Target, the gamma-glutamylcyclotransferase AIG2-like domain-containing protein from Cytophaga: MHIFVYGTLKKTYKNLNAFTAVFHANTEWLCHAVVKGDMYMKDWYPALKLGGENLVFGEIYRINSPVLLETIDQYEDAITQEEYAIKLKHLDPITSDYVRRHIRIDDMECWIYEYLGEVSERMRIENGVFEMR

Starting nanobody, numbered sequentially along its chain: QVQLQESGGGLVQAGGSLRLSCAGSGRTGSILLTAWFRQAPGKEREFVSSILLRRGVTVYRDSVKGRFTIARDNAANAVYLQMNSLKPEDTAVYYCAADLRNGENSYWGQGTQVTVSS

Here is the predicted structure of the unmutated complex.
Amino acid sequence: MHIFVYGTLKKTYKNLNAFTAVFHANTEWLCHAVVKGDMYMKDWYPALKLGGENLVFGEIYRINSPVLLETIDQYEDAITQEEYAIKLKHLDPITSDYVRRHIRIDDMECWIYEYLGEVSERMRIENGVFEMR
Amino acid sequence: QVQLQESGGGLVQAGGSLRLSCAGSGRTGSILLTAWFRQAPGKEREFVSSILLRRGVTVYRDSVKGRFTIARDNAANAVYLQMNSLKPEDTAVYYCAADLRNGENSYWGQGTQVTVSS
């Protein structure tokens, strides 16, 4: 299984966070990749909204440990795409910060985290590249 | 605001056991994840194990699965690493690290030496 990351988990972002080290120890870097979306700076972390005409630049990793995905979900406070759809249909409240979606990138099936919170244009990262501040 | 102290390292014969402890002080209630790393001389630091404290989700490096156990010790306000069936290749300085719920940076301990003799 594969994951697309666009923020602090990228190897090019050189983060010394313990969670980043856990991620890299349990994955294999594959390639650079691009998705359609808008990227925002939410406080100190990136927030991705999928769709539209702009590009977001990131990296694809192979996940070697199935439990890592559960770890990422809990660390990021994320809901699965299936759970998200059920909550929307039932009008249940959604308190998660991210939804974990499954998308296709260049013939690869990838997990990706989309931000569910509110953003504004002043937060936008115009070039779609999240860099160390 | 959080300080970490490792303990429990030492010299042990191959096949033996050690229990490392990562004790936290300060605002430890905000810790979301605790992880163990190790570094042998001349090698890069490597991941050993991690635990998400609220729900107890654990991850292990493949080479330690079935030999090492990470767990929370509520009585000591600590996370421990039980290391069984130790091998000489487990010889390293072991570090614990913690991430807070809304923290940008991690907190790291100073390390404890584990030496496994053949």

All structures here are predictions, and effects on binding were computed from them rather than measured.

## Variant 1

L52S/V59Y, both in CDR2, was disfavored by the calculation. Binder L52 had rested against target T71 and Q74, whereas serine only grazed Q74. The larger Y59 reached target N26, V67 and L68, and CDR3 picked up contacts, but binder L32 left target Y75. Losing the leucine's nonpolar cover may have outweighed the additions. The starting sequence remained the template.

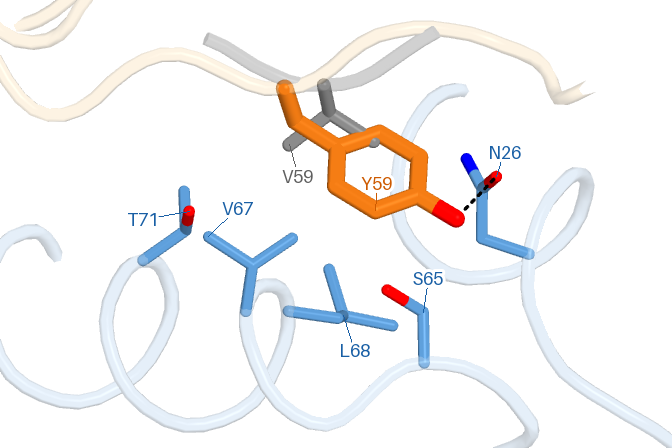
V59Y near target N26, V67 and L68, with the old side chain gray, the new one orange and target residues blue. The close-ups each come from a single predicted structure, whose polar contacts are dashed; the discussion ignores those that don't recur across predictions.

## Variant 2

The CDR3 pair D99H/N102K left predicted affinity about the same. Binder D99 had hydrogen-bonded to target Y75 and the backbone of F19; histidine lay against N17, F19 and Y75 without those bonds. Binder N102 had hardly met the target, but lysine formed a salt bridge with target E76, hydrogen-bonded to Y98 and leaned on Y45 and Y75. One change may have paid for the other, and neither was kept.

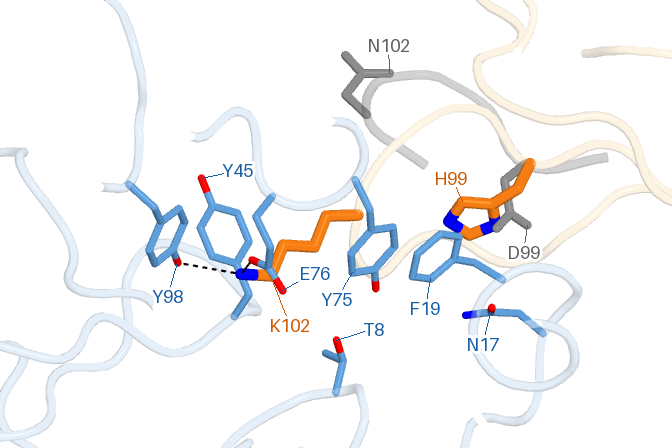
D99H/N102K among target N17, F19, Y45, Y75, E76 and Y98.

## Variant 3

S50D/S106L brought a large predicted loss, with no reliable model of the complex. In the template, binder S50 in CDR2 sat just by target V22, while S106 in CDR3 touched N17 and hydrogen-bonded to the A18 backbone. A charge beside valine could be costly, as could leucine's bulk so near the target backbone.

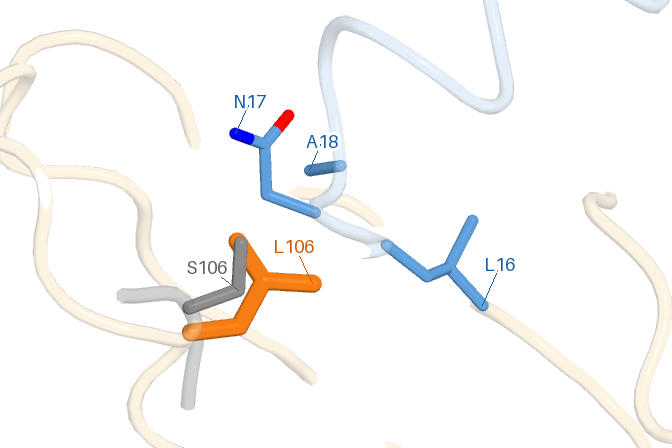
S106L beside target L16, N17 and A18.

## Variant 4

With L32P/S106E, predicted affinity was lower. Proline in CDR1 gave up the contact that binder L32 had made with target Y75. E106 hydrogen-bonded to the target backbone at N17 instead of A18. Binder R101 reached Y75, but D99 came away from target A18 and E104 from W44, suggesting that CDR3 had settled less favorably. Both mutations were dropped.

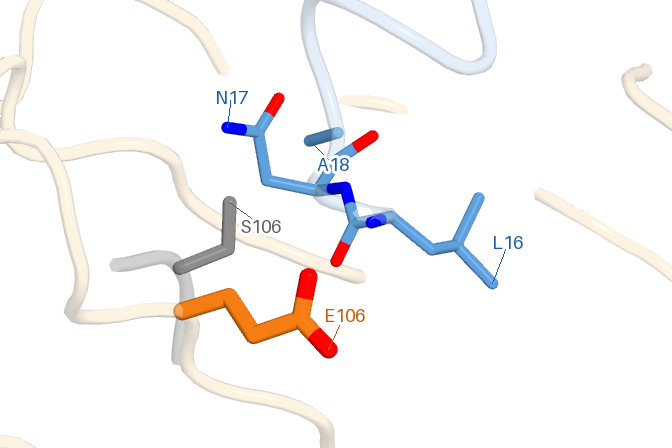
S106E next to target L16, N17 and A18.

## Variant 5

E104P, alone in CDR3, gave a predicted gain. Glutamate had lain against target W44; proline contacted both W44 and M132, and its backbone hydrogen-bonded to target N17. Binder L52 also met target Y75. A nonpolar ring suits tryptophan and methionine neighbors, and proline's restricted backbone may have steadied the loop. This became the template.

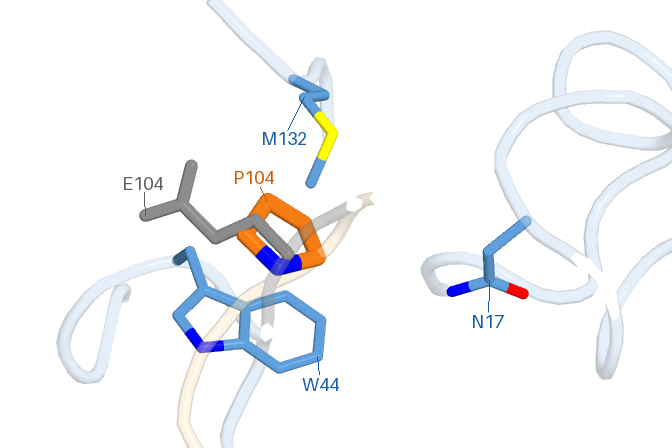
E104P with target N17, W44 and M132.

## Variant 6

L33F/L52F made no appreciable difference to the calculation. In CDR1, binder L33 had touched target A18 and Y75, whereas phenylalanine covered A18, F19 and V22. F52 added target F19 and Q74 to leucine's T71 and Y75. However, binder L32 and D99 both lost Y75, including the aspartate's hydrogen bond. The extra packing may have been offset by that disturbance, and the template stood.

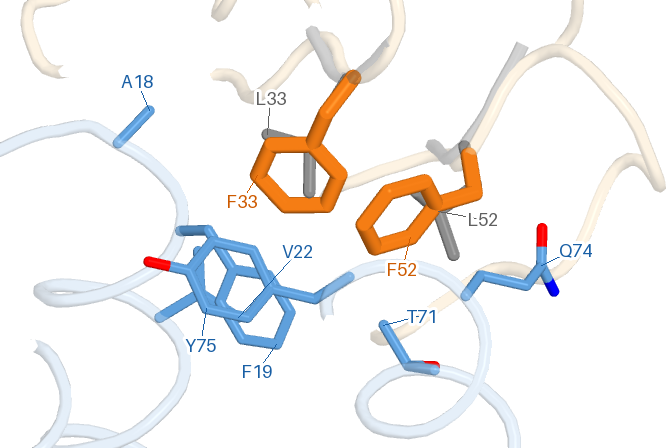
L33F/L52F around target A18, F19, V22, T71, Q74 and Y75.

## Variant 7

Predicted affinity was much lower for V57Y/P104L. In CDR2, tyrosine kept valine's contact with target E70 and added a hydrogen bond to it. L104 still touched target W44 but lost M132 and the backbone bond to N17, the very contacts proline had brought. Binder L52 also slipped off target Y75. Removing proline was a likely cause, although tyrosine may have contributed.

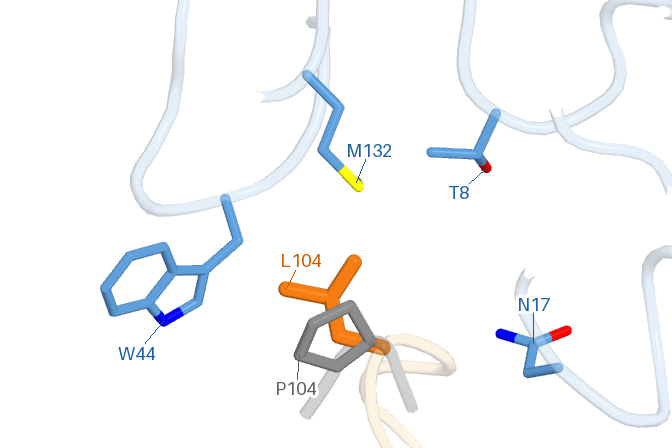
P104L near target N17, W44 and M132.

## Variant 8

The calculation strongly disfavored A97F/G103L, both in CDR3. Binder A97 had only brushed target A18, and G103 had brushed W44. No dependable complex emerged with the larger residues, so the cause is uncertain. Phenylalanine may have lacked room at the base of the loop, or leucine may have suited its tip poorly.

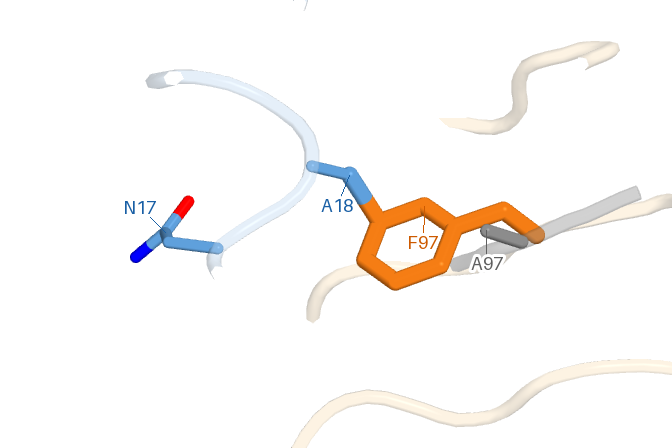
A97F by target N17 and A18.

## Variant 9

L33F/S106A was favored by the calculation. Binder F33 retained leucine's contacts with target A18 and Y75 and extended to F19 and V22, while binder D99 kept its bond to Y75. A106 stayed against target N17 without serine's hydrogen bond to the A18 backbone. Framework F47 gained target N26, and binder L52 lost T71. Fuller coverage of the hydrophobic patch is a plausible explanation, though alanine's share cannot be separated. Both mutations joined P104 in the template.

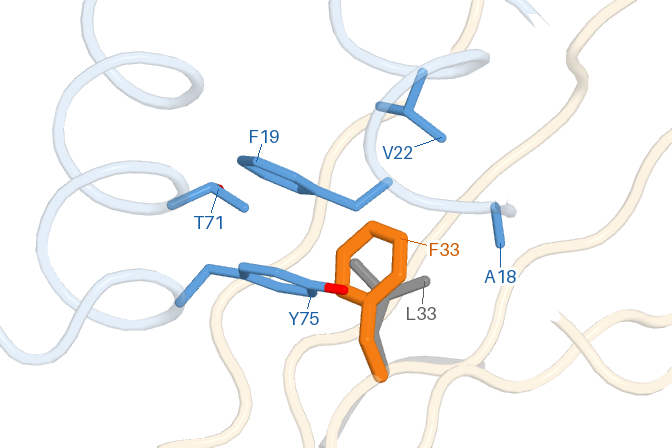
L33F facing target A18, F19, V22 and Y75.

## Variant 10

A large predicted loss followed L52M/D99E. Methionine kept leucine's contacts with target Q74 and Y75 and added T71. E99 preserved the hydrogen bonds to the target backbone at A18 and F19, but lost both the bond and the packing with Y75. Binder F33 also left target V22. Glutamate's extra methylene may have spoiled a geometry that let aspartate engage backbone and tyrosine together.

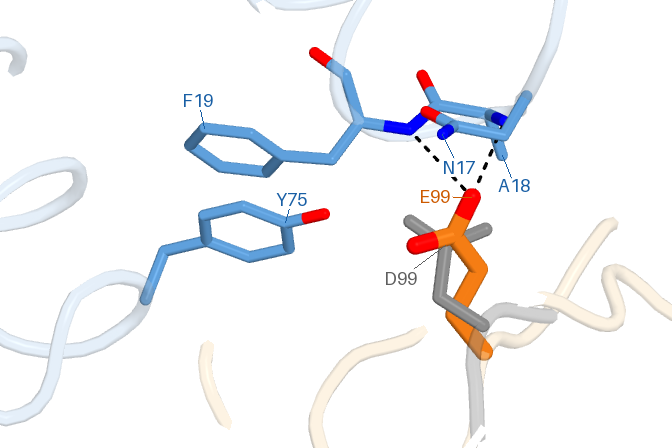
D99E with target N17, A18, F19 and Y75.

## Variant 11

F33I/S50A lowered predicted affinity. Isoleucine held target F19 and Y75 but no longer covered A18 or V22, and alanine only skimmed V22, which binder S50 had packed against in the template. Binder L52 regained target T71, yet the smaller side chains probably left the patch around V22 underfilled. The template was unchanged.

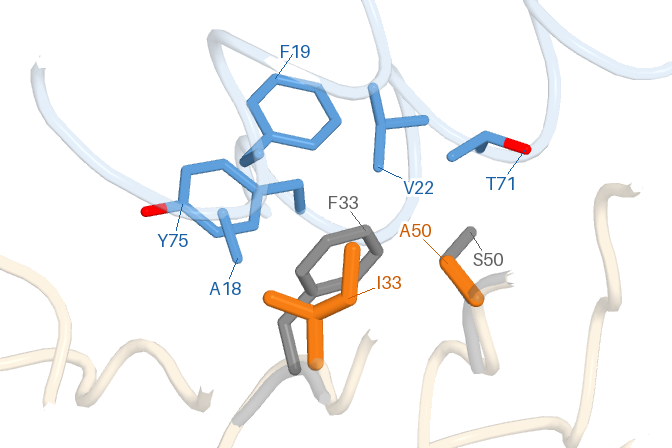
F33I/S50A opposite target A18, F19, V22 and Y75.

## Variant 12

D99Y/N105L was heavily disfavored, and the complex could not be modelled with confidence. Binder N105 in CDR3 had made only glancing contact with target L16 and N17, whereas D99 had bonded to Y75 and the A18 and F19 backbone. Tyrosine probably could not reproduce that compact polar network, though leucine's role is unresolved.

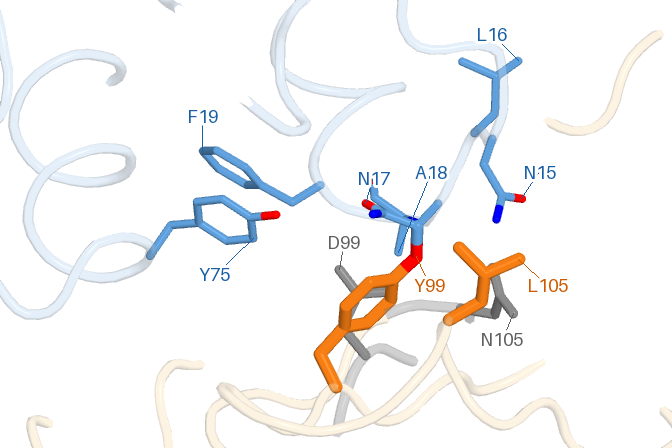
D99Y/N105L near target L16, N17, A18, F19 and Y75.

## Variant 13

G29S was neutral in the calculation. Neither glycine nor serine at this CDR1 position made a persistent contact with the target. A backbone hydrogen bond appeared elsewhere, from binder N102 to target W44, without evident benefit, and the mutation was not retained.

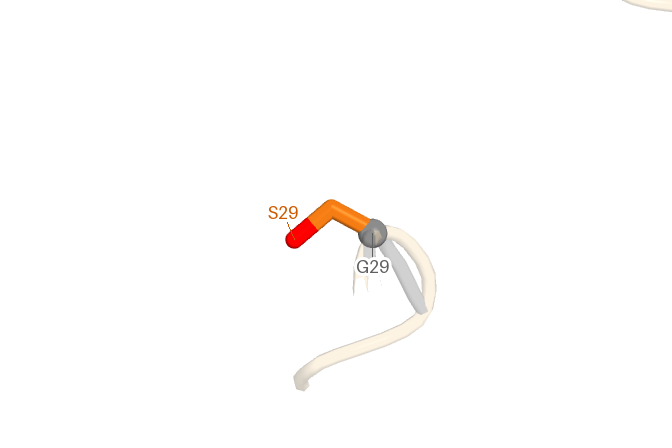
G29S, with no target residue close enough to be drawn.

## Variant 14

For A35T/D99T, predicted affinity fell sharply and no trustworthy binding pose was found. Binder A35 in CDR1 had sat just within reach of target A18 and V22, where a branched side chain might crowd. Threonine at 99 also lacked the reach and carboxylate with which aspartate had engaged the target backbone and Y75. Either could have been responsible.

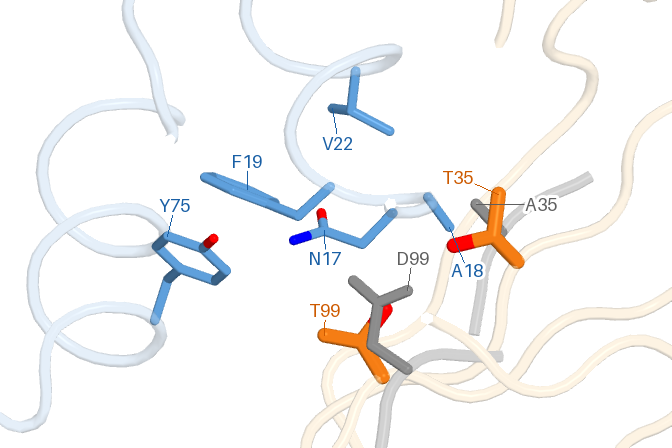
A35T/D99T beside target N17, A18, F19, V22 and Y75.

## Variant 15

F33T/L52F produced a large predicted loss, leaving the binder's placement uncertain. Binder F33 had covered target A18, F19, V22 and Y75, with L52 alongside on Q74 and Y75. Since F52 had been tolerated together with F33 in variant 6, suspicion falls on putting a small polar threonine against this hydrophobic patch.

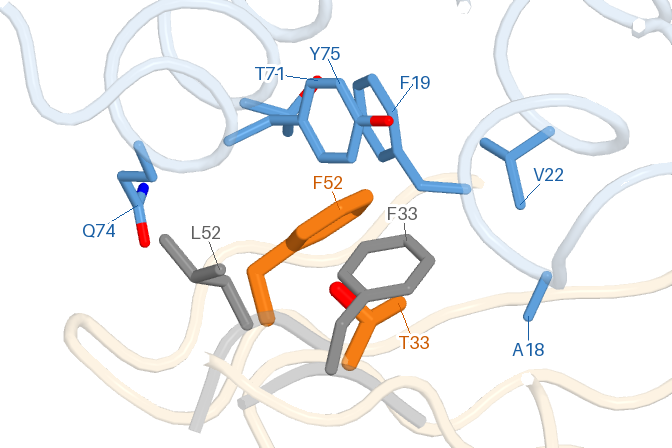
F33T/L52F amid target A18, F19, V22, Q74 and Y75.

## Variant 16

Predicted affinity was higher with N102G/G103E. Both CDR3 positions only grazed target W44, before and after, so the contacts do not explain the result. Shifting the glycine by one position may have eased the turn leading into binder P104, but that is conjecture. Both mutations were carried into the template.

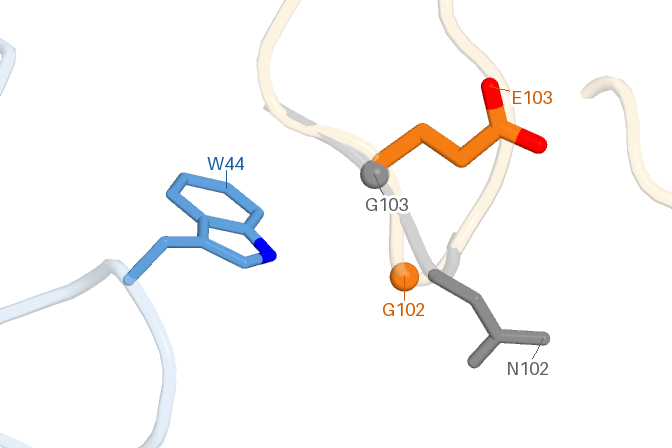
N102G/G103E near target W44.

## Variant 17

N105S gave neither a predicted gain nor a loss. Like asparagine, serine stayed at the fringe of target L16 and N17, so the swap had little to alter. Binder V57 lost its contact with target T71 at no evident cost, and the template was kept.

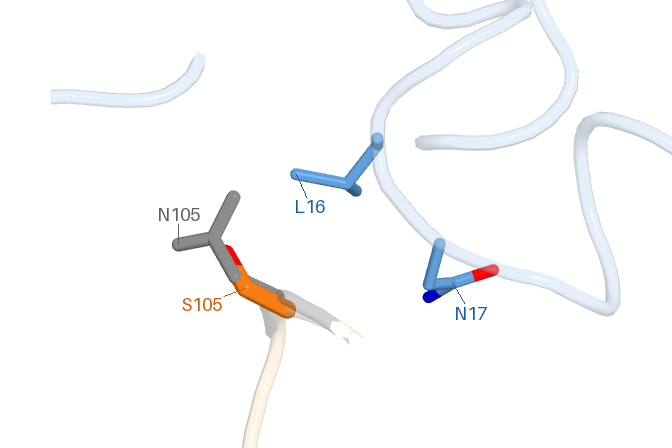
N105S alongside target L16 and N17.

## The resulting design

Variant 16 was the best overall, carrying L33F/N102G/G103E/E104P/S106A. The calculation favored it far above the starting nanobody and modelled its interface with confidence.

Final sequence: QVQLQESGGGLVQAGGSLRLSCAGSGRTGSILFTAWFRQAPGKEREFVSSILLRRGVTVYRDSVKGRFTIARDNAANAVYLQMNSLKPEDTAVYYCAADLRGEPNAYWGQGTQVTVSS

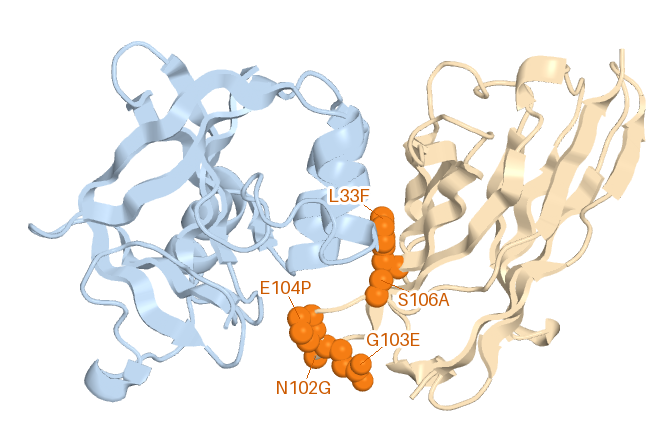
The whole final complex, with the target pale blue, the binder pale orange and side chains that differ from the start as orange spheres.

## What this target wants

The predictions favor broad nonpolar coverage of the helical surface formed by target A18, F19, V22 and Y75. Phenylalanine at binder position 33 covered it most fully, and variants with isoleucine or threonine there fared worse. Binder L32 and L52 supported it on Y75, with framework F37 and F47 covering target A18, A21, V22, A25 and N26. Binder R55, V57 and V59 continued along target Q74, T71, E70 and V67.

In CDR3, the predictions favor aspartate at 99, bonding to target Y75 and the A18 and F19 backbone. Histidine broke even when paired with K102, while variants with glutamate, tyrosine or threonine lost heavily. Proline at 104, against target W44 and M132, was the only mutation shown to bring a predicted gain on its own. A small residue is favored at 106 beside target N17, and G102 with E103 was favored as a pair.

The changes to avoid are those that thin the hydrophobic cover, remove P104, or put charge at 50 or extra bulk at 35, 97 or 106. These warnings all rest on paired mutations, so the blame on any one position remains an inference.